The target is a bacterial DUF2442 domain-containing protein.

Target sequence: MNPRVTDVQPNNDYSLNLRFANGEIRVFDVLPYLEKGLFQQLKDRGVFNSVRPFLGSIQWSNGLDLCPDTLYLDSVPLTSVASGKPQTGLGEAA

Starting binder: SRRREIERILRPNIEQARELGPNPSPIDRTFLNSETRYAVRIIAERLGLDASKLLDRFDALFDRYGVPGFEKAAEEFIEFALRQ

Here is the predicted structure of the unmutated complex.
């Protein structure tokens, strides 16, 4: 069973820093999803930045969510991203 | 019946899966998953059940059967939900 999301921070490049219940911090790229359906509404910064943890995953203000397994399996460890994307502080511990 | 009501709630998602066909793009697959998860939350509310439990089961079934097997996943989900 994959870890569940406990915290989320949106980044300016349409990626998300995700903290998981096992302590991992991973980066999920939303940009490829912005071309269709309700995901197009996430191009609005107010909507994109509305993201919150929800039922072990995340949800935006327009009601859109993602499967928690998708978030874990399709993200990359923060340490594998050059400098990371610590704009909101999730990667700032220590 | 509760089964018939649940089937009615999921019918748009089943139709969407059929329209996508056997080889959906990853984005269309994710879109179908997200919209169906919304329907699962409605079903959980109707049955007075834990939404997290139903969502976890649906996600596992969706992973197992994919879009080509979406109707099978929906059938197994309905059986699971009715037994709760």
């Amino acid at each position: 069973m994959n870890p569940r999301v406990t915290d989320v921070q949106p980044n300016n490049d349409y990626s998300l820093n995700l903290r998981f219940a096992n302590g991992e911090i991973r980066v999920f790229d939303v940009l490829p999803y912005l071309e269709k359906g309700l995901f197009q509404q996430l191009k609005d910064r107010g909507v994109f930045n509305s993201v919150r943890p929800f039922l072990g995953s995340i949800q935006w203000s327009n009601g859109l969510d993602l499967c928690p397994d998708t978030l874990y399996l399709d993200s990359v460890p923060l340490t594998s991203v050059a400098s990371g994307k610590p704009q909101t502080g999730l990667g700032e511990a220590a | 019946s509760r089964r018939r009501e649940i089937e009615r709630i999921l019918r748009p998602n089943i139709e969407q899966a059929r329209e996508l066909g056997p080889n959906p793009s990853p984005i269309d697959r994710t879109f179908l998953n997200s919209e169906t998860r919304y329907a699962v939350r409605i079903i959980a509310e109707r049955l007075g059940l834990d939404a997290s439990k139903l969502l976890d089961r649906f996600d596992a079934l969706f992973d197992r059967y994919g879009v080509p097997g979406f109707e099978k996943a929906a059938e197994e989900f309905i059986e699971f939900a009715l037994r709760q």

All structures and outcomes described here come from computed models of the binding interface, and none is measured.

Round 1 makes the substitution N33->Q in helix 2 of the binder, where the asparagine only grazes target C67. Given this substitution, the binder is predicted to bind the target better than the starting design does. Q33 rests against C67, probably because its extra methylene closes a gap that asparagine can hardly span. The variant becomes the current lead.

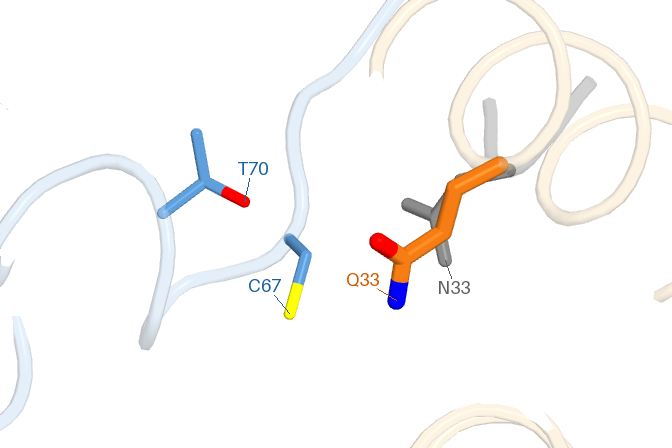
N33->Q is shown near target C67 and T70, with the old side chain in gray, the new one in orange and target residues in blue. Each close-up shows one of several predicted models, with close polar atoms joined by dashes; the description keeps to bonds found in a majority of the models.

Round 2 pairs T30->L with F31->Q in helix 2. Binder T30 lies against target Y33, and binder F31 covers target K36, G37 and F39. With both substitutions in place, binding is expected to decrease sharply relative to the current lead. The variant cannot be placed reliably on the target, so its contacts are unknown. Putting a polar amide beside the ring of target F39 is a plausible cause, but the two changes cannot be separated. Neither is kept.

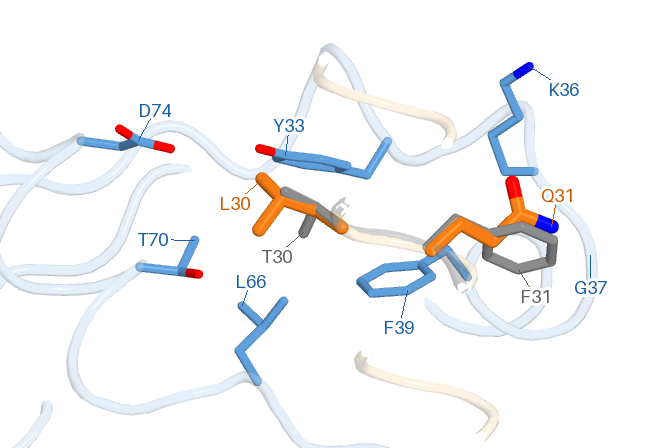
T30->L and F31->Q are laid onto the earlier design's pose, near target Y33, K36, G37 and F39.

Round 3 tries D28->L, replacing a helix 2 aspartate that forms a salt bridge with target K36. Where this substitution is made, the binder's predicted affinity falls steeply, and the model offers no dependable binding arrangement. Leucine is close to aspartate in size and shape but has no charge to offer the lysine, which suggests that the ion pair helps to anchor this end of the helix. D28 stays.

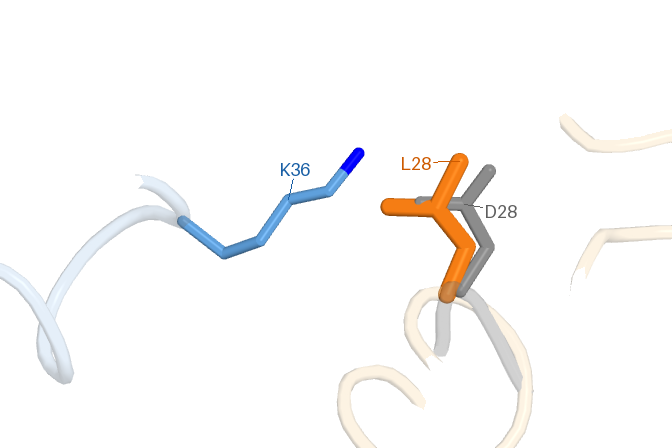
D28->L is laid onto the earlier design's pose, beside target K36.

Round 4 combines Y38->L and R41->K, farther along helix 2. Binder Y38 sits against target G63. Binder R41 leans on target F54, donates a hydrogen bond to the G63 backbone and forms a salt bridge with target D65. Under these substitutions, computed affinity for the target goes up by a wide margin.

Binder L38 still meets G63, and K41 keeps both the backbone hydrogen bond and the salt bridge, though it lacks the F54 contact in this model. In helix 3, binder S52 gains a contact with target L55. The slimmer side chains may let the binder settle closer to the target's loops while preserving the polar links, but neither substitution can be credited alone. Both pass into the current lead.

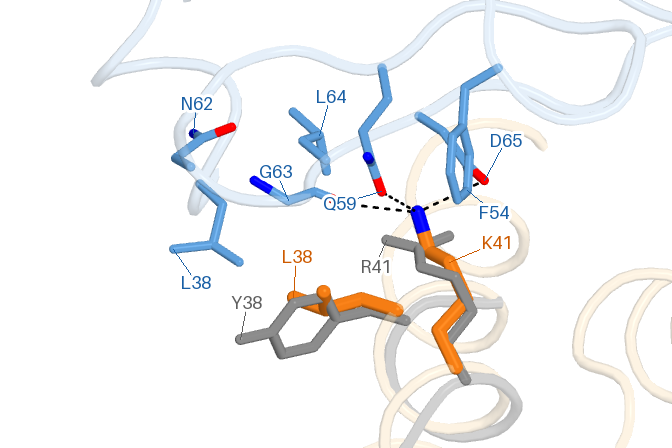
Y38->L and R41->K are shown with target residues including F54, Q59, G63 and D65.

Round 5 makes F31->V, at the helix 2 position whose ring lies over target K36, G37 and F39. The prediction suggests that this substitution, placed in the current lead, is favorable to binding. V31 keeps K36 and F39 and gives up G37, so added contact does not explain the gain. A compact hydrophobic group may simply fit beside F39 more comfortably than a second ring does. V31 is carried forward.

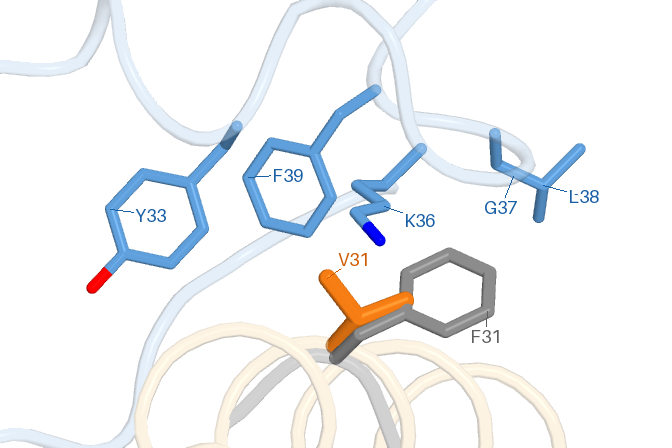
F31->V is shown with target Y33, K36, G37, L38 and F39.

Round 6 introduces R37->Y in helix 2. The arginine runs along target D65, L66 and C67 and pairs its charge with D65. In comparison to the current lead, the binder carrying tyrosine shows a loss of predicted affinity. Y37 covers the same stretch of loop but cannot form the salt bridge. A hydrogen bond that binder K41 makes to target Q59 in the current lead also disappears. Covering this loop seems insufficient without the positive charge, and R37 is retained.

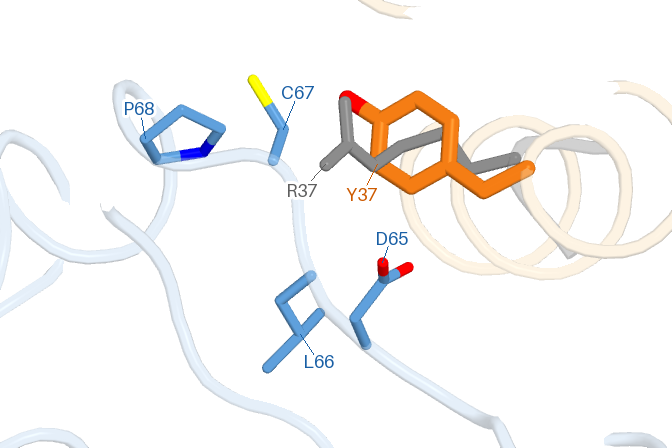
R37->Y is shown with target D65, L66, C67 and P68.

Round 7 tests E35->L. This helix 2 glutamate touches target L38 and hydrogen-bonds to its backbone. If the binder is given leucine here, it is predicted to bind about as well as the current lead. L35 keeps the contact with target L38 but loses the hydrogen bond, while binder V31 picks up target Y33. Either the bond contributes little or the added nonpolar contact offsets its loss. The substitution is not adopted.

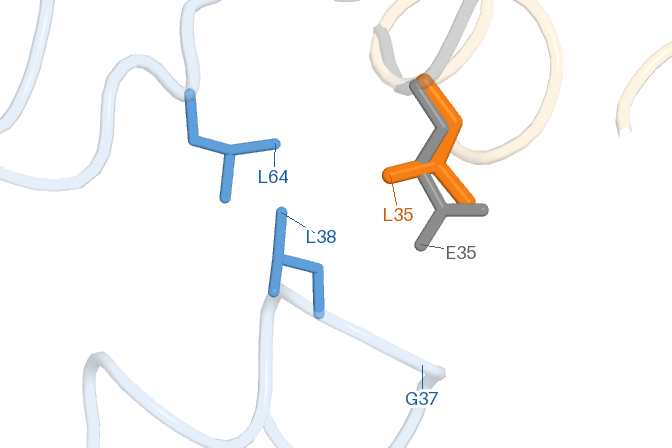
E35->L is shown with target G37, L38 and L64.

Round 8 makes S34->Y in the middle of helix 2, where the serine sits against target F39 and hydrogen-bonds to the backbone of target D65. Once tyrosine takes its place, binding is expected to drop far below that of the current lead. No trustworthy arrangement of the complex emerges. The serine probably occupies a tight space, where a large ring could neither fit without moving the helix nor place its hydroxyl at the same backbone site. S34 stays.

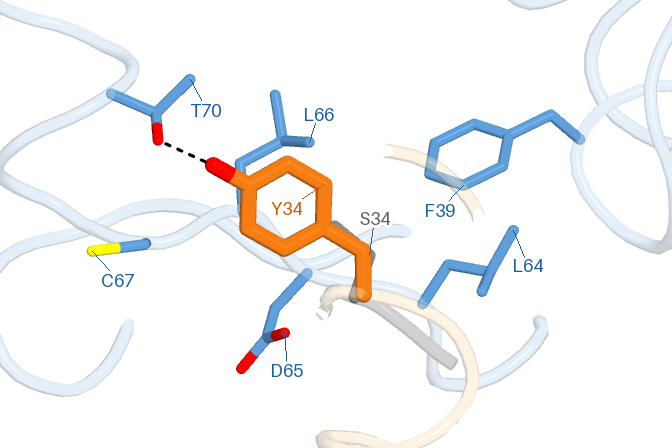
S34->Y is shown among target F39, L64, D65, L66, C67 and T70.

Round 9 tries Q33->K, exchanging the helix 2 glutamine that rests on target C67. With this substitution made, the binder's modelled affinity is essentially preserved. K33 reaches C67 as well. Since glutamine and lysine perform alike and the shorter asparagine does less well, reach seems to matter more here than charge. The current lead keeps Q33.

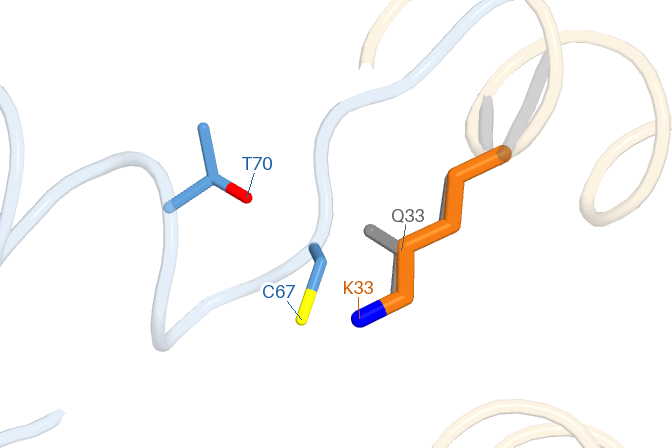
Q33->K is shown with target C67 and T70.

Round 10 joins T36->G in helix 2 with K72->R in helix 4. Neither original residue has a consistent contact with the target. Under this pair, predicted affinity holds roughly steady. The new residues form no lasting contacts either, which probably explains the result. Glycine generally destabilizes a helix, but no such cost is evident in this comparison. The current lead is unchanged.

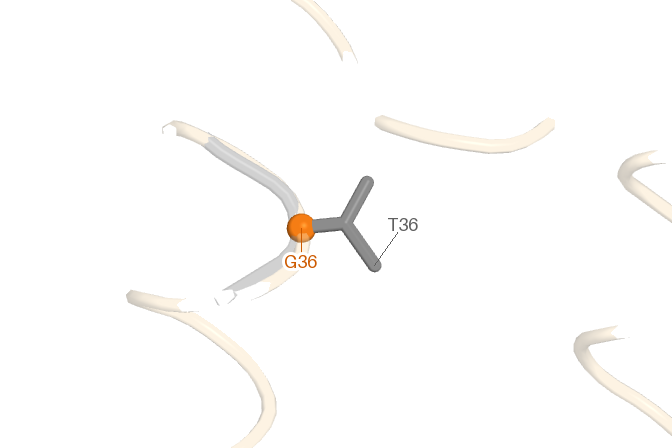
T36->G is shown, with no target residue close enough to be drawn.

Round 11 combines D28->Y and S34->H in helix 2. Binder D28 pairs with target K36, while binder S34 touches target F39 and bonds to the backbone of target D65. Placed in the current lead, the pair appears strongly unfavorable to binding in the prediction.

Y28 lies against K36 without a salt bridge. H34 touches target F39, L66, C67 and T70, and bonds to the backbone of C67 instead of D65. Elsewhere, binder R37 no longer rests against D65, and binder K41 loses its bond to target Q59. The missing charge and the added bulk may both contribute, in line with the single substitutions at these positions. Neither is carried forward.

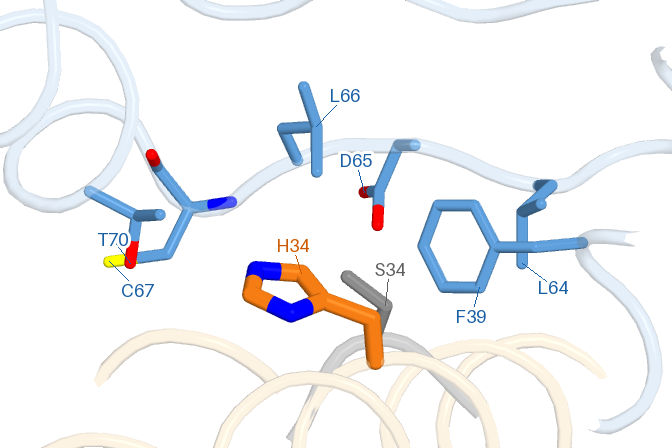
S34->H is shown among target F39, L64, D65, L66, C67 and T70.

Round 12 makes A73->L in helix 4, at an alanine with no regular partner on the target. Compared with the current lead, the binder carrying it shows no appreciable change in computed affinity. L73 finds no partner either, so its extra hydrophobic surface presumably adds nothing to the interface. A73 remains.

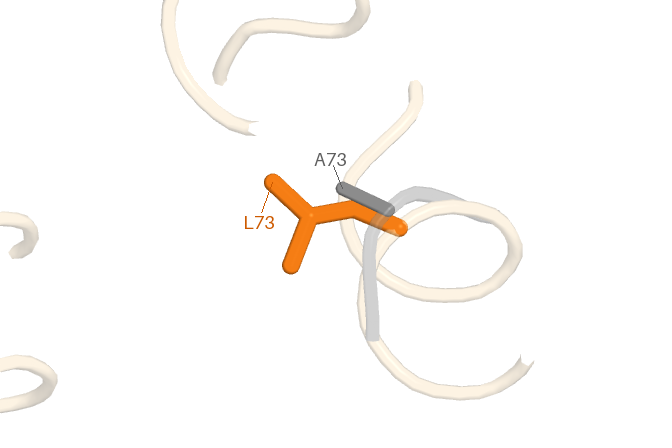
A73->L is shown, with no target residue within drawing range.

Round 13 reverses a charge in helix 1 with R4->E, where the arginine makes no sustained contact with the target. Given this substitution, the binder is predicted to bind much as before. E4 does not engage the target either, and the charge here is probably too remote to matter. The current lead keeps R4.

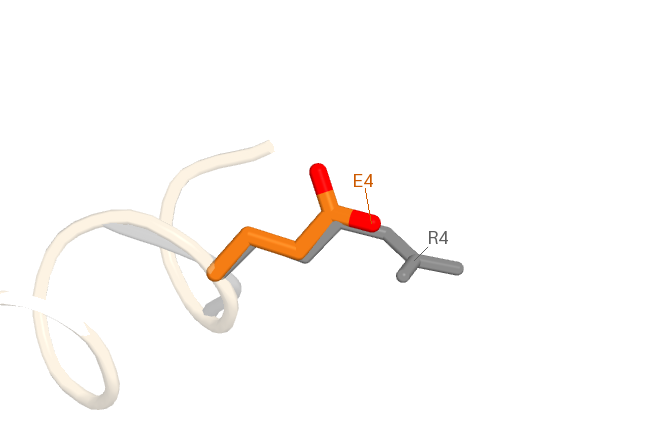
R4->E is shown, with no target residue near enough to appear.

Round 14 tests R37->K, at the helix 2 arginine that spans target D65, L66 and C67 and forms a salt bridge with D65. For this variant, binding is expected to decrease greatly relative to the current lead. K37 keeps the contact and salt bridge with D65 but no longer meets L66 or C67, and binder K41 again loses its bond to target Q59.

Tyrosine at this position preserves the coverage and lysine preserves the charge, yet both fall short, lysine by more. Arginine's long chain and broad guanidinium group seem to supply both properties at once. R37 stays.

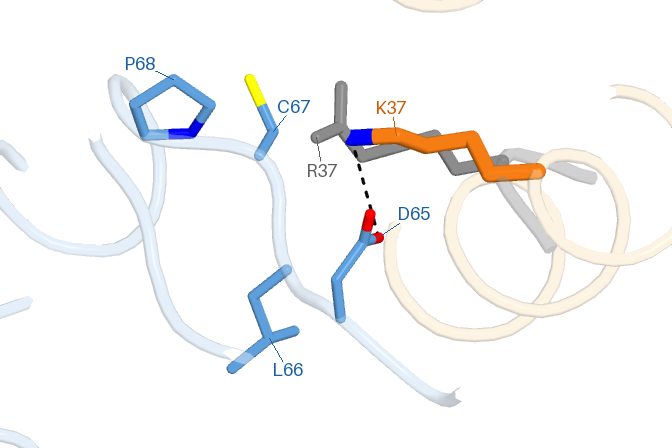
R37->K is shown with target D65, L66, C67 and P68.

Round 15 pairs L38->P in helix 2 with S52->D in helix 3. Binder L38 rests on target G63, and binder S52 on target L55. Where these substitutions are made, predicted affinity drops heavily. P38 only brushes target G63 and L64, D52 scarcely reaches L55, and binder K41 loses its hydrogen bonds to target Q59 and the G63 backbone. Proline may distort the helix one turn before K41, and a carboxylate is a poor neighbor for leucine, but their shares of the loss are unknown. Both are set aside.

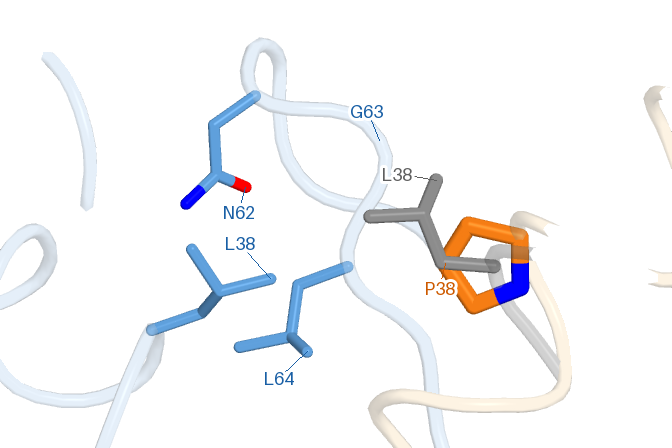
Binder L38->P is shown with target L38, N62, G63 and L64.

Round 16 brings T30->Y and S34->Y into helix 2 together. Binder T30 touches target Y33, and binder S34 meets target F39 and bonds to the backbone of target D65. Under the two substitutions, modelled affinity goes down sharply. Y30 still touches Y33, while Y34 spreads over target F39, L66, C67 and T70, trading the D65 hydrogen bond for one to T70. Binder R37 comes away from C67, and binder K41 loses its bond to target Q59.

The ring at position 34 appears to make its contacts at the expense of its neighbors. Because S34->Y alone already brings a large predicted loss, little can be inferred about T30->Y. Neither is kept.

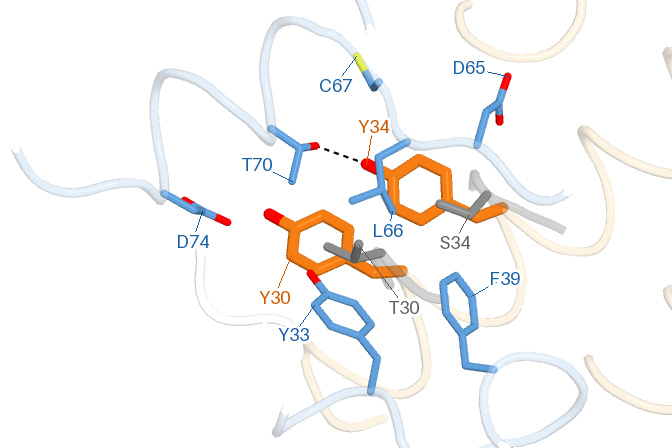
T30->Y and S34->Y are shown with target residues including Y33, F39, D65, C67 and T70.

Round 17 makes I27->V near the start of helix 2, where the isoleucine lies against target P32, Y33 and K36. In the prediction, this substitution seems inconsequential for binding. V27 touches the same residues, suggesting that isoleucine's extra carbon is not needed to cover this patch. The current lead retains I27.

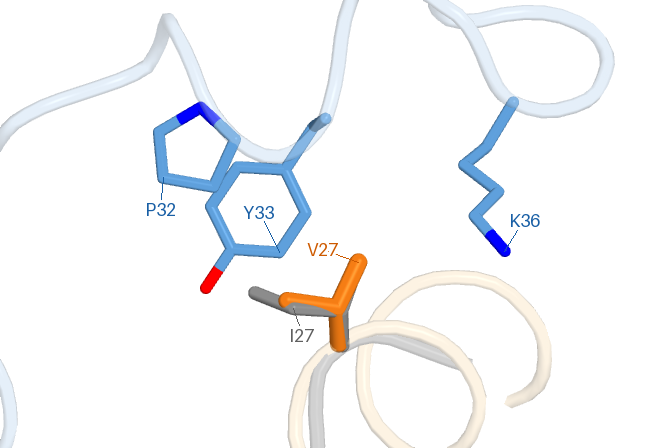
I27->V is shown with target P32, Y33 and K36.

Round 18 tries A81->V in helix 4, where the alanine has no persistent contact with the target. Relative to the current lead, the binder carrying valine shows about the same predicted affinity. V81 also stays out of the interface, the likely reason it makes so little difference. It is not adopted.

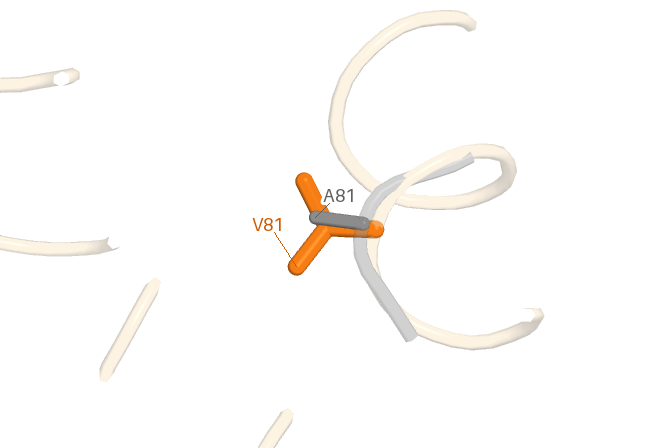
A81->V is shown, with no target residue close enough to include.

The best design overall is the lead from round 5, which carries F31->V, N33->Q, Y38->L and R41->K. It is predicted to bind far better than the starting design, and its interface is modelled with confidence.

Final binder: SRRREIERILRPNIEQARELGPNPSPIDRTVLQSETRLAVKIIAERLGLDASKLLDRFDALFDRYGVPGFEKAAEEFIEFALRQ

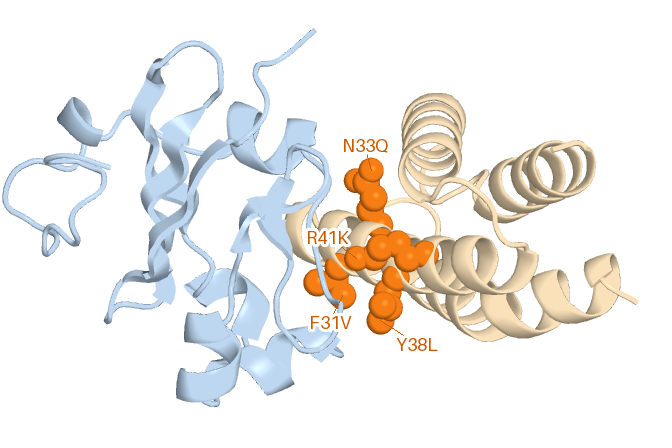
The whole final complex is shown with the target in pale blue, the binder in pale orange and the side chains that differ from the start as orange spheres.

For this target, the predictions favor an interface carried by binder helix 2, with complementary charges toward either end. Binder D28 supplies a carboxylate for target K36, while binder R37 and K41 both pair with target D65. Position 37 favors arginine specifically, which also covers target L66 and C67. Position 41 does well with lysine when position 38 is leucine. In the final model, K41 touches target F54 and hydrogen-bonds to target Q59 and the G63 backbone, while binder L38 rests on G63 and binder S52 reaches target L55 from helix 3.

Between these charges, the models favor side chains of modest size. Position 34 suits serine, which fits beside target F39 and bonds to the backbone of target D65. Position 31 prefers a compact valine to phenylalanine, and position 33 benefits from enough length to reach target C67, as glutamine or lysine provides. Isoleucine and valine serve about equally at position 27, as do glutamate and leucine at position 35. Binder T30 meets target Y33 but is never varied alone, so its preference remains open. Binder D63 lies near the like charge of target D69, and the effect of relieving that is untested.

The predictions argue against removing the acid at position 28, placing a ring at position 34, or replacing R37, even with lysine. They also disfavor T30->L together with F31->Q, and L38->P together with S52->D. The substitutions tried away from the interface, in helices 1 and 4, offer no computed gain. Above all, the models favor side chains that keep helix 2 paired with target K36 and seated along the target loop from G63 to C67.